# Reading a minibinder's interface with ribosomal protein uL18

The target is uL18, a protein of the bacterial large ribosomal subunit, and the binder is a 64-residue miniprotein.

Target sequence: MSRIKGTVDRPRMSVHRSNRQLYVQIIDDYSGKVITGASTLSEEMKKIDASTPQERARELGKLIASKASERKITKVAFDRKKFKYHGNLKALAEGAREGGLEF

Starting binder: GEVEITIEVTEEGNSLYVKATAKREGDDEDDAKSFQLYPDDYSEDDVPEVVEDAYEIALAKLND

A model of the two together, with the target as the first chain:
């Protein structure tokens, strides 16, 4: 396998939400594999004392950034789909940037 | 029309793959919406809720 120098690989950060939970995953679209993911259901998130949904979303953002850092991923393409950039999505993005993700 | 939702659940190691596919009955397969949820470090007790969330999200996507 040979790599062309100068190619930038930015996996996609995808977010889904229900009435109860947020789910975020980092996906390598070339292989179709999920590199890592997190959700507000995770054991780490259950330990966090967040008083508002936006605080939970911010902490989830920090969590996914930490998981990405463990895999040496610093740059992602944020796939917000049709969602407006406000509320919980904005809080998640802010947390991810605070944790070191670039997008 | 009626809604058709298929949910596939796969557990591998500490990872849970929940793939959902949704379409309205009578629509072409090209109109189907699909997505995956990939929670990590989940509790086995949470799996029914993740499935219910997948159904909810799938239904919302058809109404979008």
């Amino acid at each position: 396998m040979s790599r062309i120098k100068g190619t930038v690989d930015r996996p996609r950060m995808s977010v889904h939400r229900s009435n109860r939970q947020l789910y975020v995953q980092i996906i390598d679209d070339y292989s179709g594999k999920v590199i890592t993911g997190a959700s507000t259901l995770s054991e780490e998130m259950k330990k966090i004392d967040a008083s508002t949904p936006q605080e939970r979303a911010r902490e989830l953002g920090k969590l996914i950034a930490s998981k990405a850092s463990e895999r040496k991923i610093t740059k992602v393409a944020f796939d917000r789909k049709k969602f407006k950039y406000h509320g919980n999505l904005k809080a998640l993005a802010e947390g991810a940037r605070e944790g070191g993700l670039e997008f | 029309g009626e809604v058709e939702i298929t949910i596939e659940v796969t557990e591998e190691g500490n990872s849970l793959y929940v793939k959902a596919t949704a379409k309205r009955e009578g629509d072409d397969e090209d109109d189907a919406k699909s997505f995956q949820l990939y929670p990590d470090d989940y509790s086995e007790d949470d799996v029914p809720e993740v499935v219910e969330d997948a159904y909810e999200i799938a239904l919302a996507k058809l109404n979008d």

The site is a stretch of the target's sheet (H16, Y23, Q25 and V34 to S39), bordered by the S18 to Q21 loop and charged helix residues such as E43, K46 and K67. The binder meets it with its third strand, the following loop and its helix.

Structures and outcomes here are all computed, so every verdict on binding is a prediction from a modeled interface, not a measurement. Each variant changes the binder and is compared with the working design, the best one so far.

## 1. F35M, D40Q, D64A

Binder F35 rests on target H16, while D40 and D64 form salt bridges with target K67 and K82. Together, the changes are predicted to destabilize the complex, and the variant cannot be placed reliably. Losing the acids may matter, but so may losing the ring.

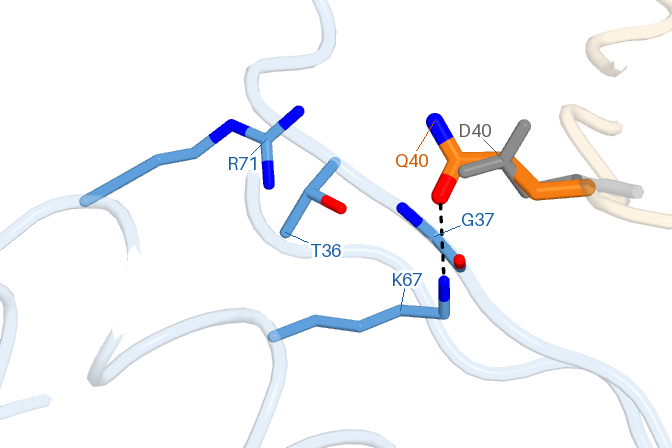
D40Q near target T36, G37, K67 and R71, with the old side chain gray, the new one orange and target residues blue. These views use one predicted model apiece and draw its polar contacts as dashes; only those that persist from model to model count as bonds in the text.

## 2. I57V

I57, on the binder's helix, lies against target R17 and S18. Trimming it to valine is computed to be unfavorable, and the binding geometry becomes uncertain. Only a methyl group is removed, which suggests that the exact fit here matters.

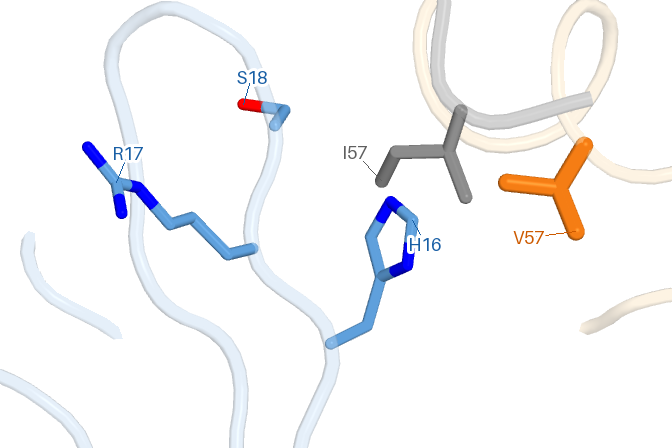
I57V beside target H16, R17 and S18.

## 3. L37Y, E52Y, E56D

Binder L37 contacts target H16 and Y23. E52 and E56 both pair with target R20, and E56 also hydrogen-bonds to the backbone of N19. This variant is inferior by the score, with no dependable pose. Crowding by tyrosine and poorer pairing with R20 are both possible causes.

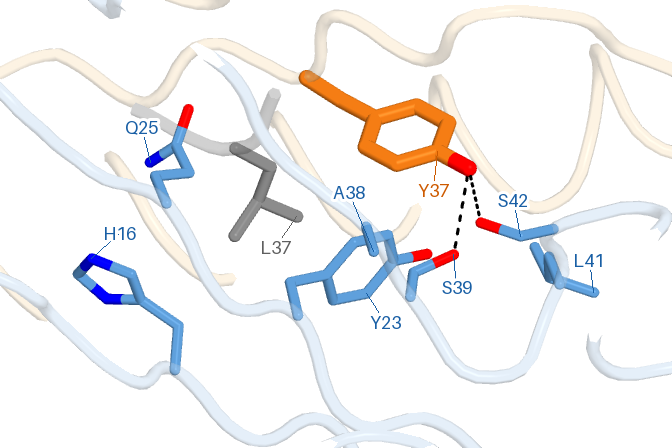
L37Y among target H16, Y23, Q25 and A38.

## 4. Q36F, S43D, E52L

Binder Q36 grazes target H16 and Q25, S43 grazes target E43 and K46, and E52 pairs with R20. The combination is predicted to be strongly deleterious, and its placement is unresolved. It gives up a salt bridge and may put an acid too near target E43, though neither effect is isolated.

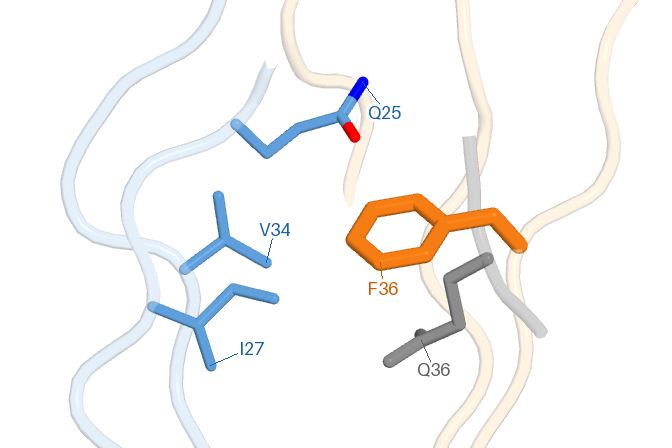
Q36F near target Q25, I27 and V34.

## 5. T21A, D40E, D45K

Binder T21 and D45 have no lasting contact with the target, while D40 pairs with target K67. The variant is predicted to stabilize the complex greatly and becomes the working design.

E40 keeps the K67 salt bridge, adds one to R71, and both touches and hydrogen-bonds to T36. A21 stays clear of the target, K45 sits near the like-charged target K46, and binder D41 loses its backbone bond to target E43. Glutamate's longer reach is the likeliest explanation, but the three changes are only seen together.

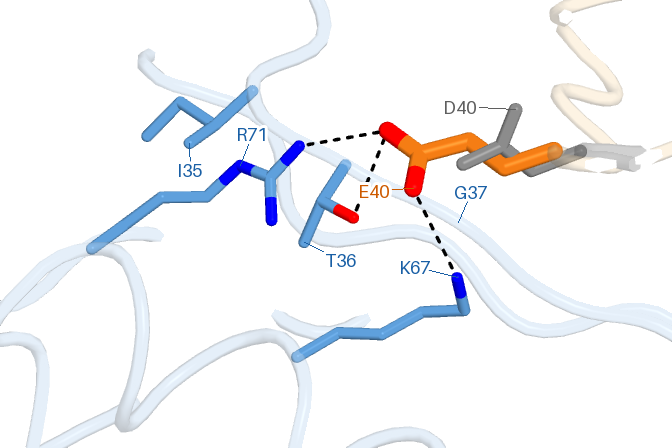
D40E with target T36, G37, K67 and R71.

## 6. F35V, E40L, D41S

Binder F35 touches target H16, E40 engages T36, K67 and R71, and D41 now also pairs with K67, close to target E44. Replacing all three is computed to be very unfavorable, leaving no trustworthy pose. Stripping both acidic partners from K67 plausibly contributes.

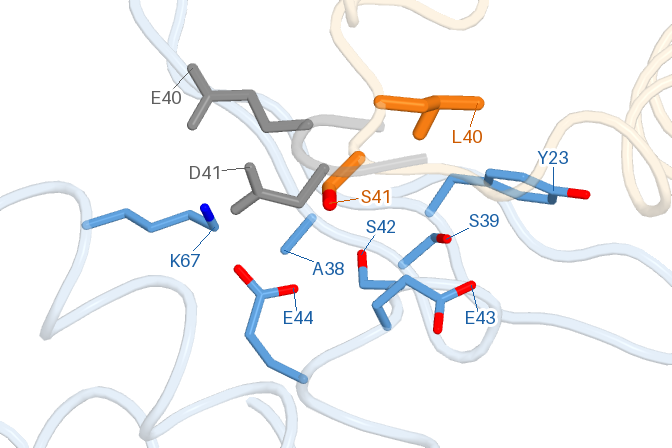
E40L and D41S near target S42, E43, E44 and K67.

## 7. D46K, D53N, I57H

Binder D46 touches target L41 and pairs with target K46, D53 hydrogen-bonds to S18 and Y23, and I57 covers H16 to S18. The variant is far inferior by the score and does not settle into a clear position. Facing one lysine with another may be costly, but the other changes could share the blame.

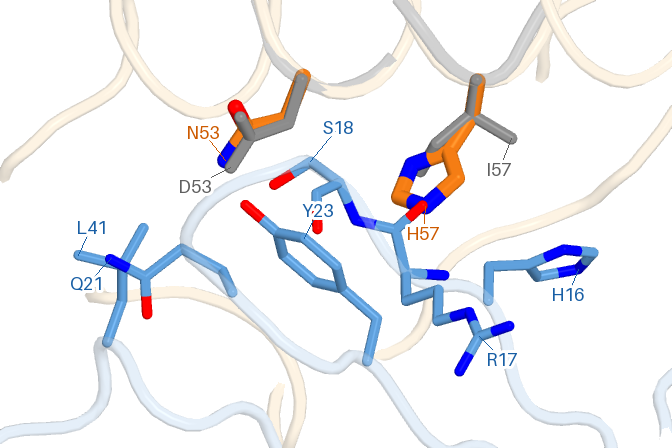
D53N and I57H near target H16, R17, S18 and Y23, with the variant overlaid on the earlier design's pose.

## 8. D53H, E56D, I57L

These binder helix residues line one patch of the target: D53 bonds to S18 and Y23, E56 bonds to N19, and I57 lies along H16 to S18. The set is predicted to destabilize the complex severely, with no reliable arrangement emerging. Reshaping three neighbors at once probably spoils their fit.

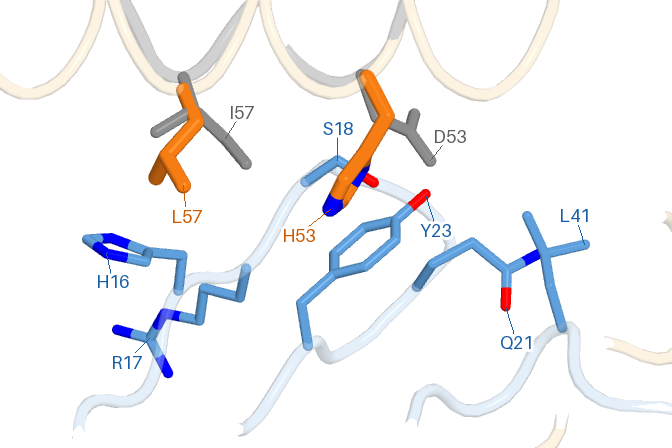
D53H and I57L near target H16, R17, S18 and Y23, with the variant superimposed on the earlier design's pose.

## 9. F35Y, D46S, D53N

Binder F35 meets target H16, D46 meets target L41 and K46, and D53 bonds to S18 and Y23. Although fairly conservative, the changes are predicted to be highly deleterious, and the docking is uncertain. Serine cannot keep the K46 salt bridge, but its share of the loss is unknown.

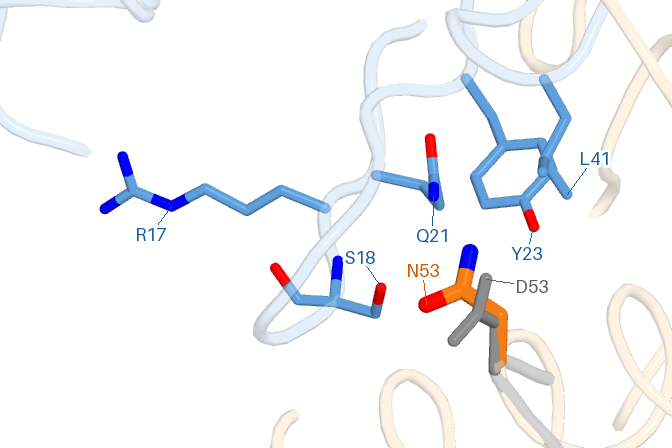
D53N near target S18, Q21 and Y23, with the variant laid over the earlier design's pose.

## 10. Y38F

Binder Y38 lies across target V34, T36 and G37 and makes a backbone hydrogen bond to Q25. Removing its hydroxyl is computed to be unfavorable.

F38 retains only the V34 contact, and binder E40 loses its packing on T36 and its salt bridge with K67. Tyrosine seems to help seat the whole strand, although no hydrogen bond from its hydroxyl explains why.

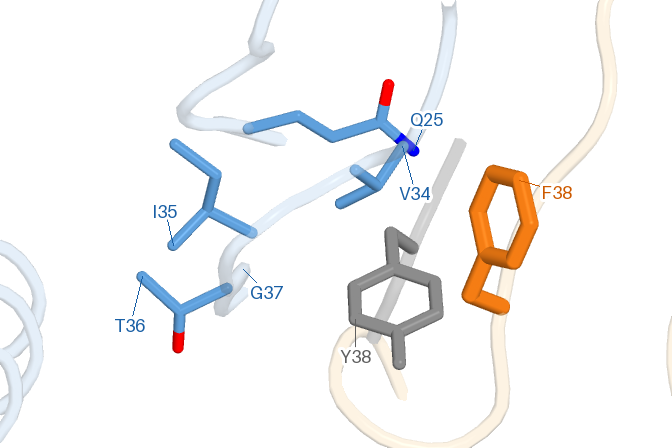
Y38F beside target Q25, V34, T36 and G37.

## 11. P39M

P39, in the binder's third strand, only brushes target G37, A38 and S39 in the working design. Methionine here is predicted to be beneficial, and the change is carried forward.

M39 nestles against target A38, S39, L41 and S42. Binder E40 gains a backbone hydrogen bond to S42 and D41 regains its bond to target E43, though I57 leaves H16. The longer nonpolar side chain probably fills unused space, and removing proline's ring may let the backbone fit better.

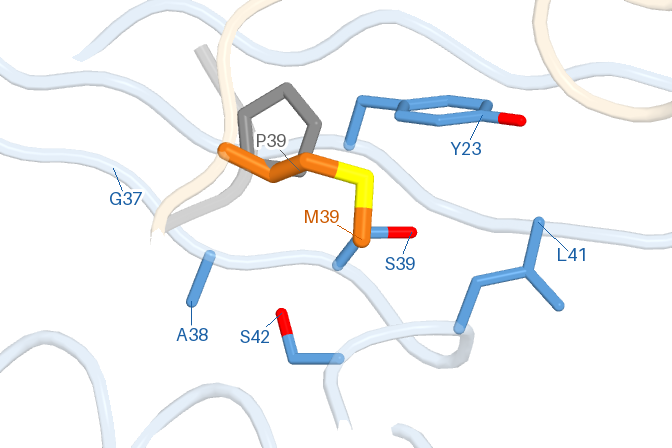
P39M among target A38, S39, L41 and S42.

## 12. L37N, E49G, E56K

Binder L37 sits on target H16 and Y23, E49 engages R20, Q21 and L41, and E56 holds S18 and N19. By the score, this variant is much inferior.

N37 keeps Y23 and bonds to Q25 but leaves H16. G49 barely reaches Y23, and K56 finds no stable partner. The helix loses much of its grip on the target's loop, perhaps because the acids suited the surroundings of the positive R20.

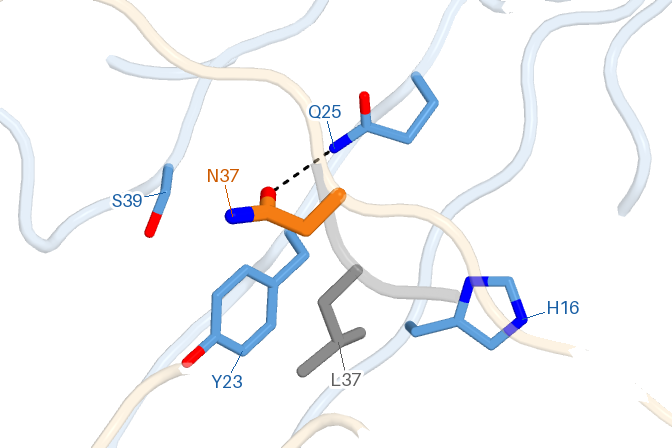
L37N with target H16, Y23 and Q25.

## 13. L37H, E40Y, K61N

Binder L37 contacts target H16 and Y23, and K61 skims H16. E40 bonds to T36, G37 and S42 and pairs with K67 and R71. The changes are predicted to destabilize the complex substantially.

H37 bonds to Q25 and N61 still skims H16, but Y40 merely brushes K67. Binder Q36 and Y38 also lose their backbone bonds to Q25. The vanished glutamate network is a likely cause, though not a separable one.

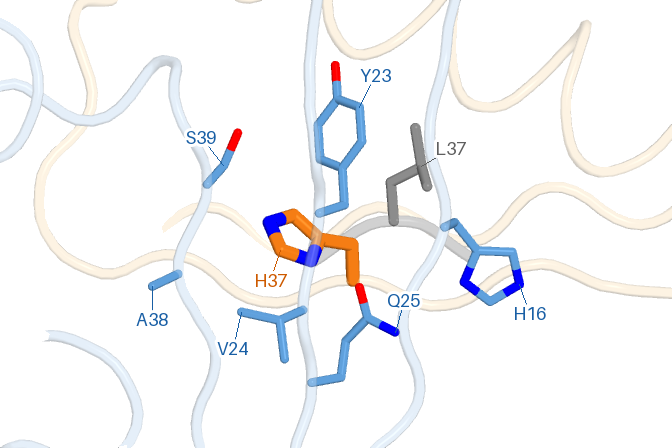
L37H among target H16, Y23, Q25 and A38.

## 14. Y38I

Binder Y38 now spreads over target Q25, V34, T36 and G37, with its backbone bonded to Q25. Isoleucine in its place is predicted to be deleterious.

I38 keeps most of the packing but loses T36 and the backbone bond, and binder Q36 also lets go of Q25. Since phenylalanine falls short too, neither hydrophobicity nor a ring alone appears to be enough.

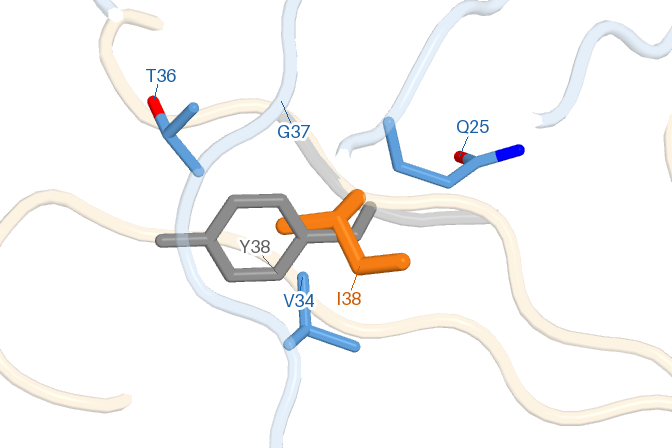
Y38I against target Q25, V34, T36 and G37.

## 15. E11V, D41K, D53L

Binder E11 makes no persistent contact, D41 bonds to the backbone of target E43 and E44, and D53 engages S18, Y23 and R20. The result is computed to be strongly unfavorable, without a credible pose. Lysine might seem to suit the nearby glutamates, but any benefit is hidden, possibly because leucine cannot make D53's hydrogen bonds.

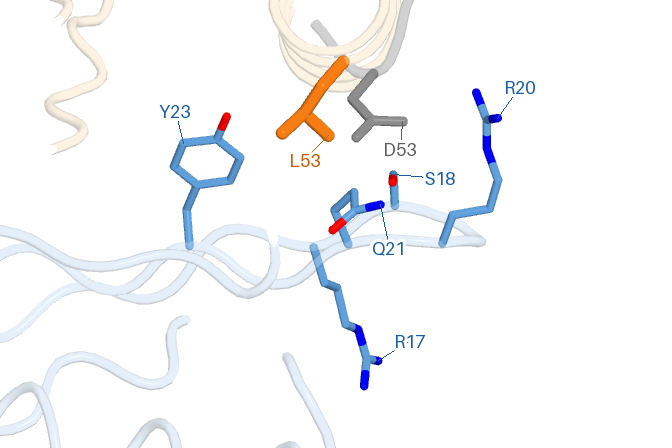
D53L near target S18, R20, Q21 and Y23.

## 16. Y38S, E40P, E56D

Binder Y38 covers target Q25, V34, T36 and G37, E40 reaches T36, S42, K67 and R71, and E56 bonds to N19. This variant is predicted to destabilize the complex sharply.

S38 bonds to Q25 but loses the ring's packing, P40 touches only G37, and D56 makes no lasting contact. Binder M39 also loses most of its partners. Proline has neither a charge nor a backbone NH, so it probably helps unseat the strand.

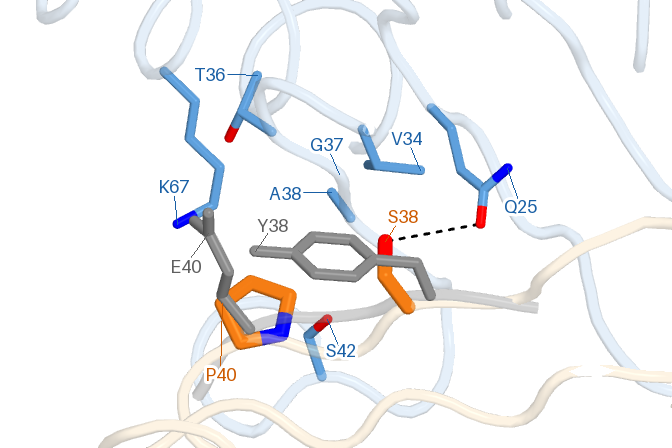
E40P and Y38S near target Q25, V34, T36, G37 and K67.

## 17. D53E

Binder D53 hydrogen-bonds to target S18 and Y23 and forms a salt bridge with R20. Lengthening it to glutamate gives a design that is inferior by the score.

E53 keeps those polar interactions, but binder M39 loses target A38, and E40 loses its backbone bonds to G37 and S42. The extra length may nudge the binder enough to loosen its strand.

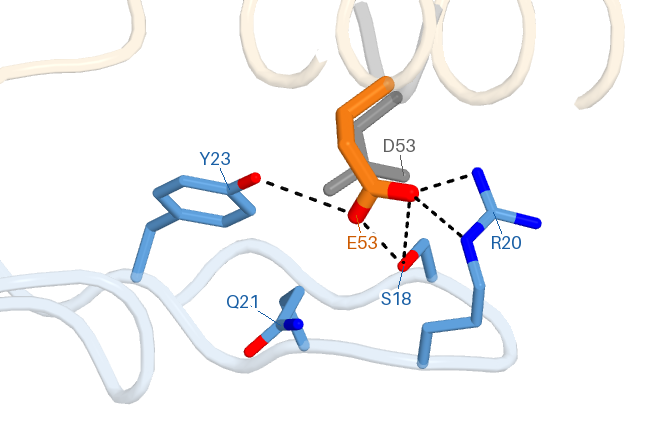
D53E with target S18, R20, Q21 and Y23.

## 18. I57M

In the working design, binder I57 rests on target R17. A change to methionine is computed to be unfavorable.

M57 reaches further, touching H16, R17, S18 and Y23, but neighboring E56 loses its hold on target S18 and N19. With valine also inferior, isoleucine's size and shape seem to matter more than broader contact.

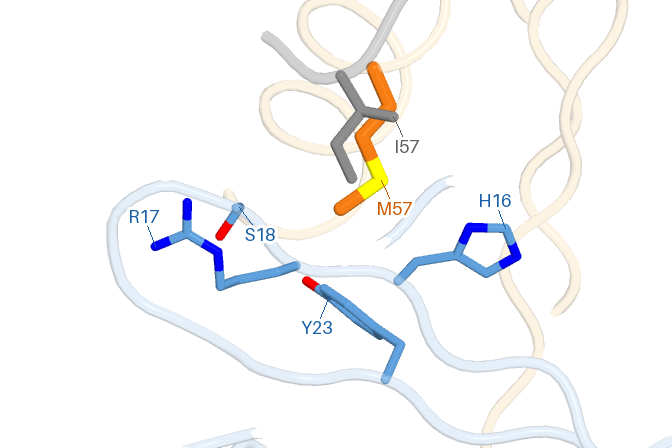
I57M beside target H16, R17, S18 and Y23.

## 19. D53S

Binder D53 again starts out bonded to target S18 and Y23 and paired with R20. Serine is predicted to be neutral, so the working design stays as it is.

S53 preserves the hydrogen bonds to S18 and Y23 without the salt bridge. This suggests that compact hydrogen bonding matters more here than charge.

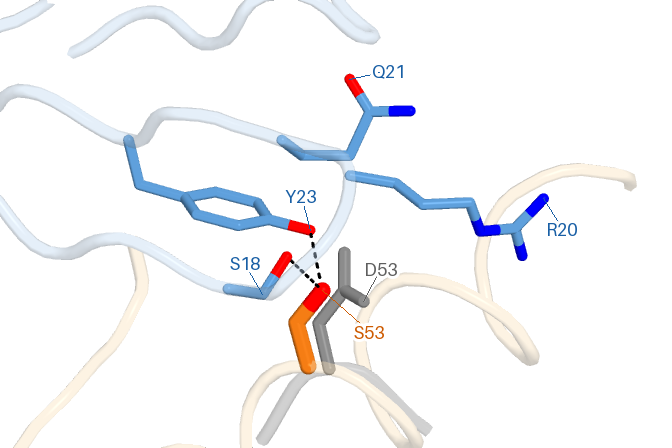
D53S with target S18, R20, Q21 and Y23.

## What the predictions favor

The best design carries T21A, D40E and D45K from variant 5 and P39M from variant 11. It is far superior to the start by the score, and its interface is modeled with confidence.

Final binder: GEVEITIEVTEEGNSLYVKAAAKREGDDEDDAKSFQLYMEDYSEKDVPEVVEDAYEIALAKLND

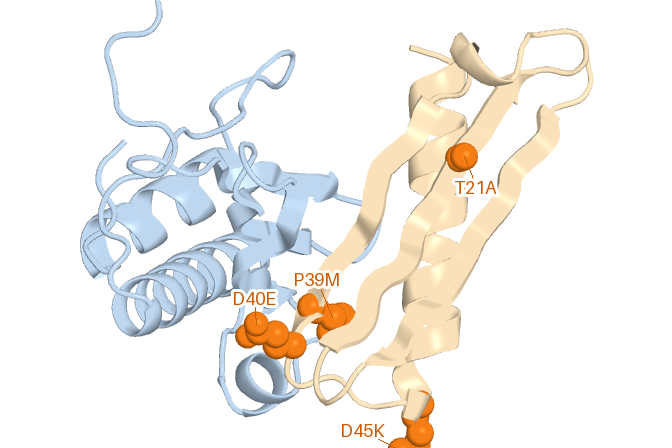
The final complex, with the target pale blue, the binder pale orange and side chains that differ from the start as orange spheres.

On the binder's third strand, the predictions favor tyrosine at 38 over target V34 to G37, and a long nonpolar side chain, methionine, at 39 against A38, S39, L41 and S42. At 40 they favor glutamate reaching T36, K67 and R71, though that evidence comes from combined changes. Backbone bonds to target Q25, G37 and E43 help hold this segment in place.

On the helix, they favor a short hydrogen-bonding residue at 53, aspartate or serine, facing target S18 and Y23, and isoleucine at 57 against R17. Binder F35 and L37 cover target H16, while D46, E49, E52 and E56 serve target K46, R20 and N19. These are worth keeping, although none is tested alone.

The predictions argue against removing the hydroxyl or ring at 38, lengthening 53, resizing 57, and stripping several acids from this largely basic site. Above all, they discourage adding contacts at one position when doing so costs hydrogen bonds elsewhere.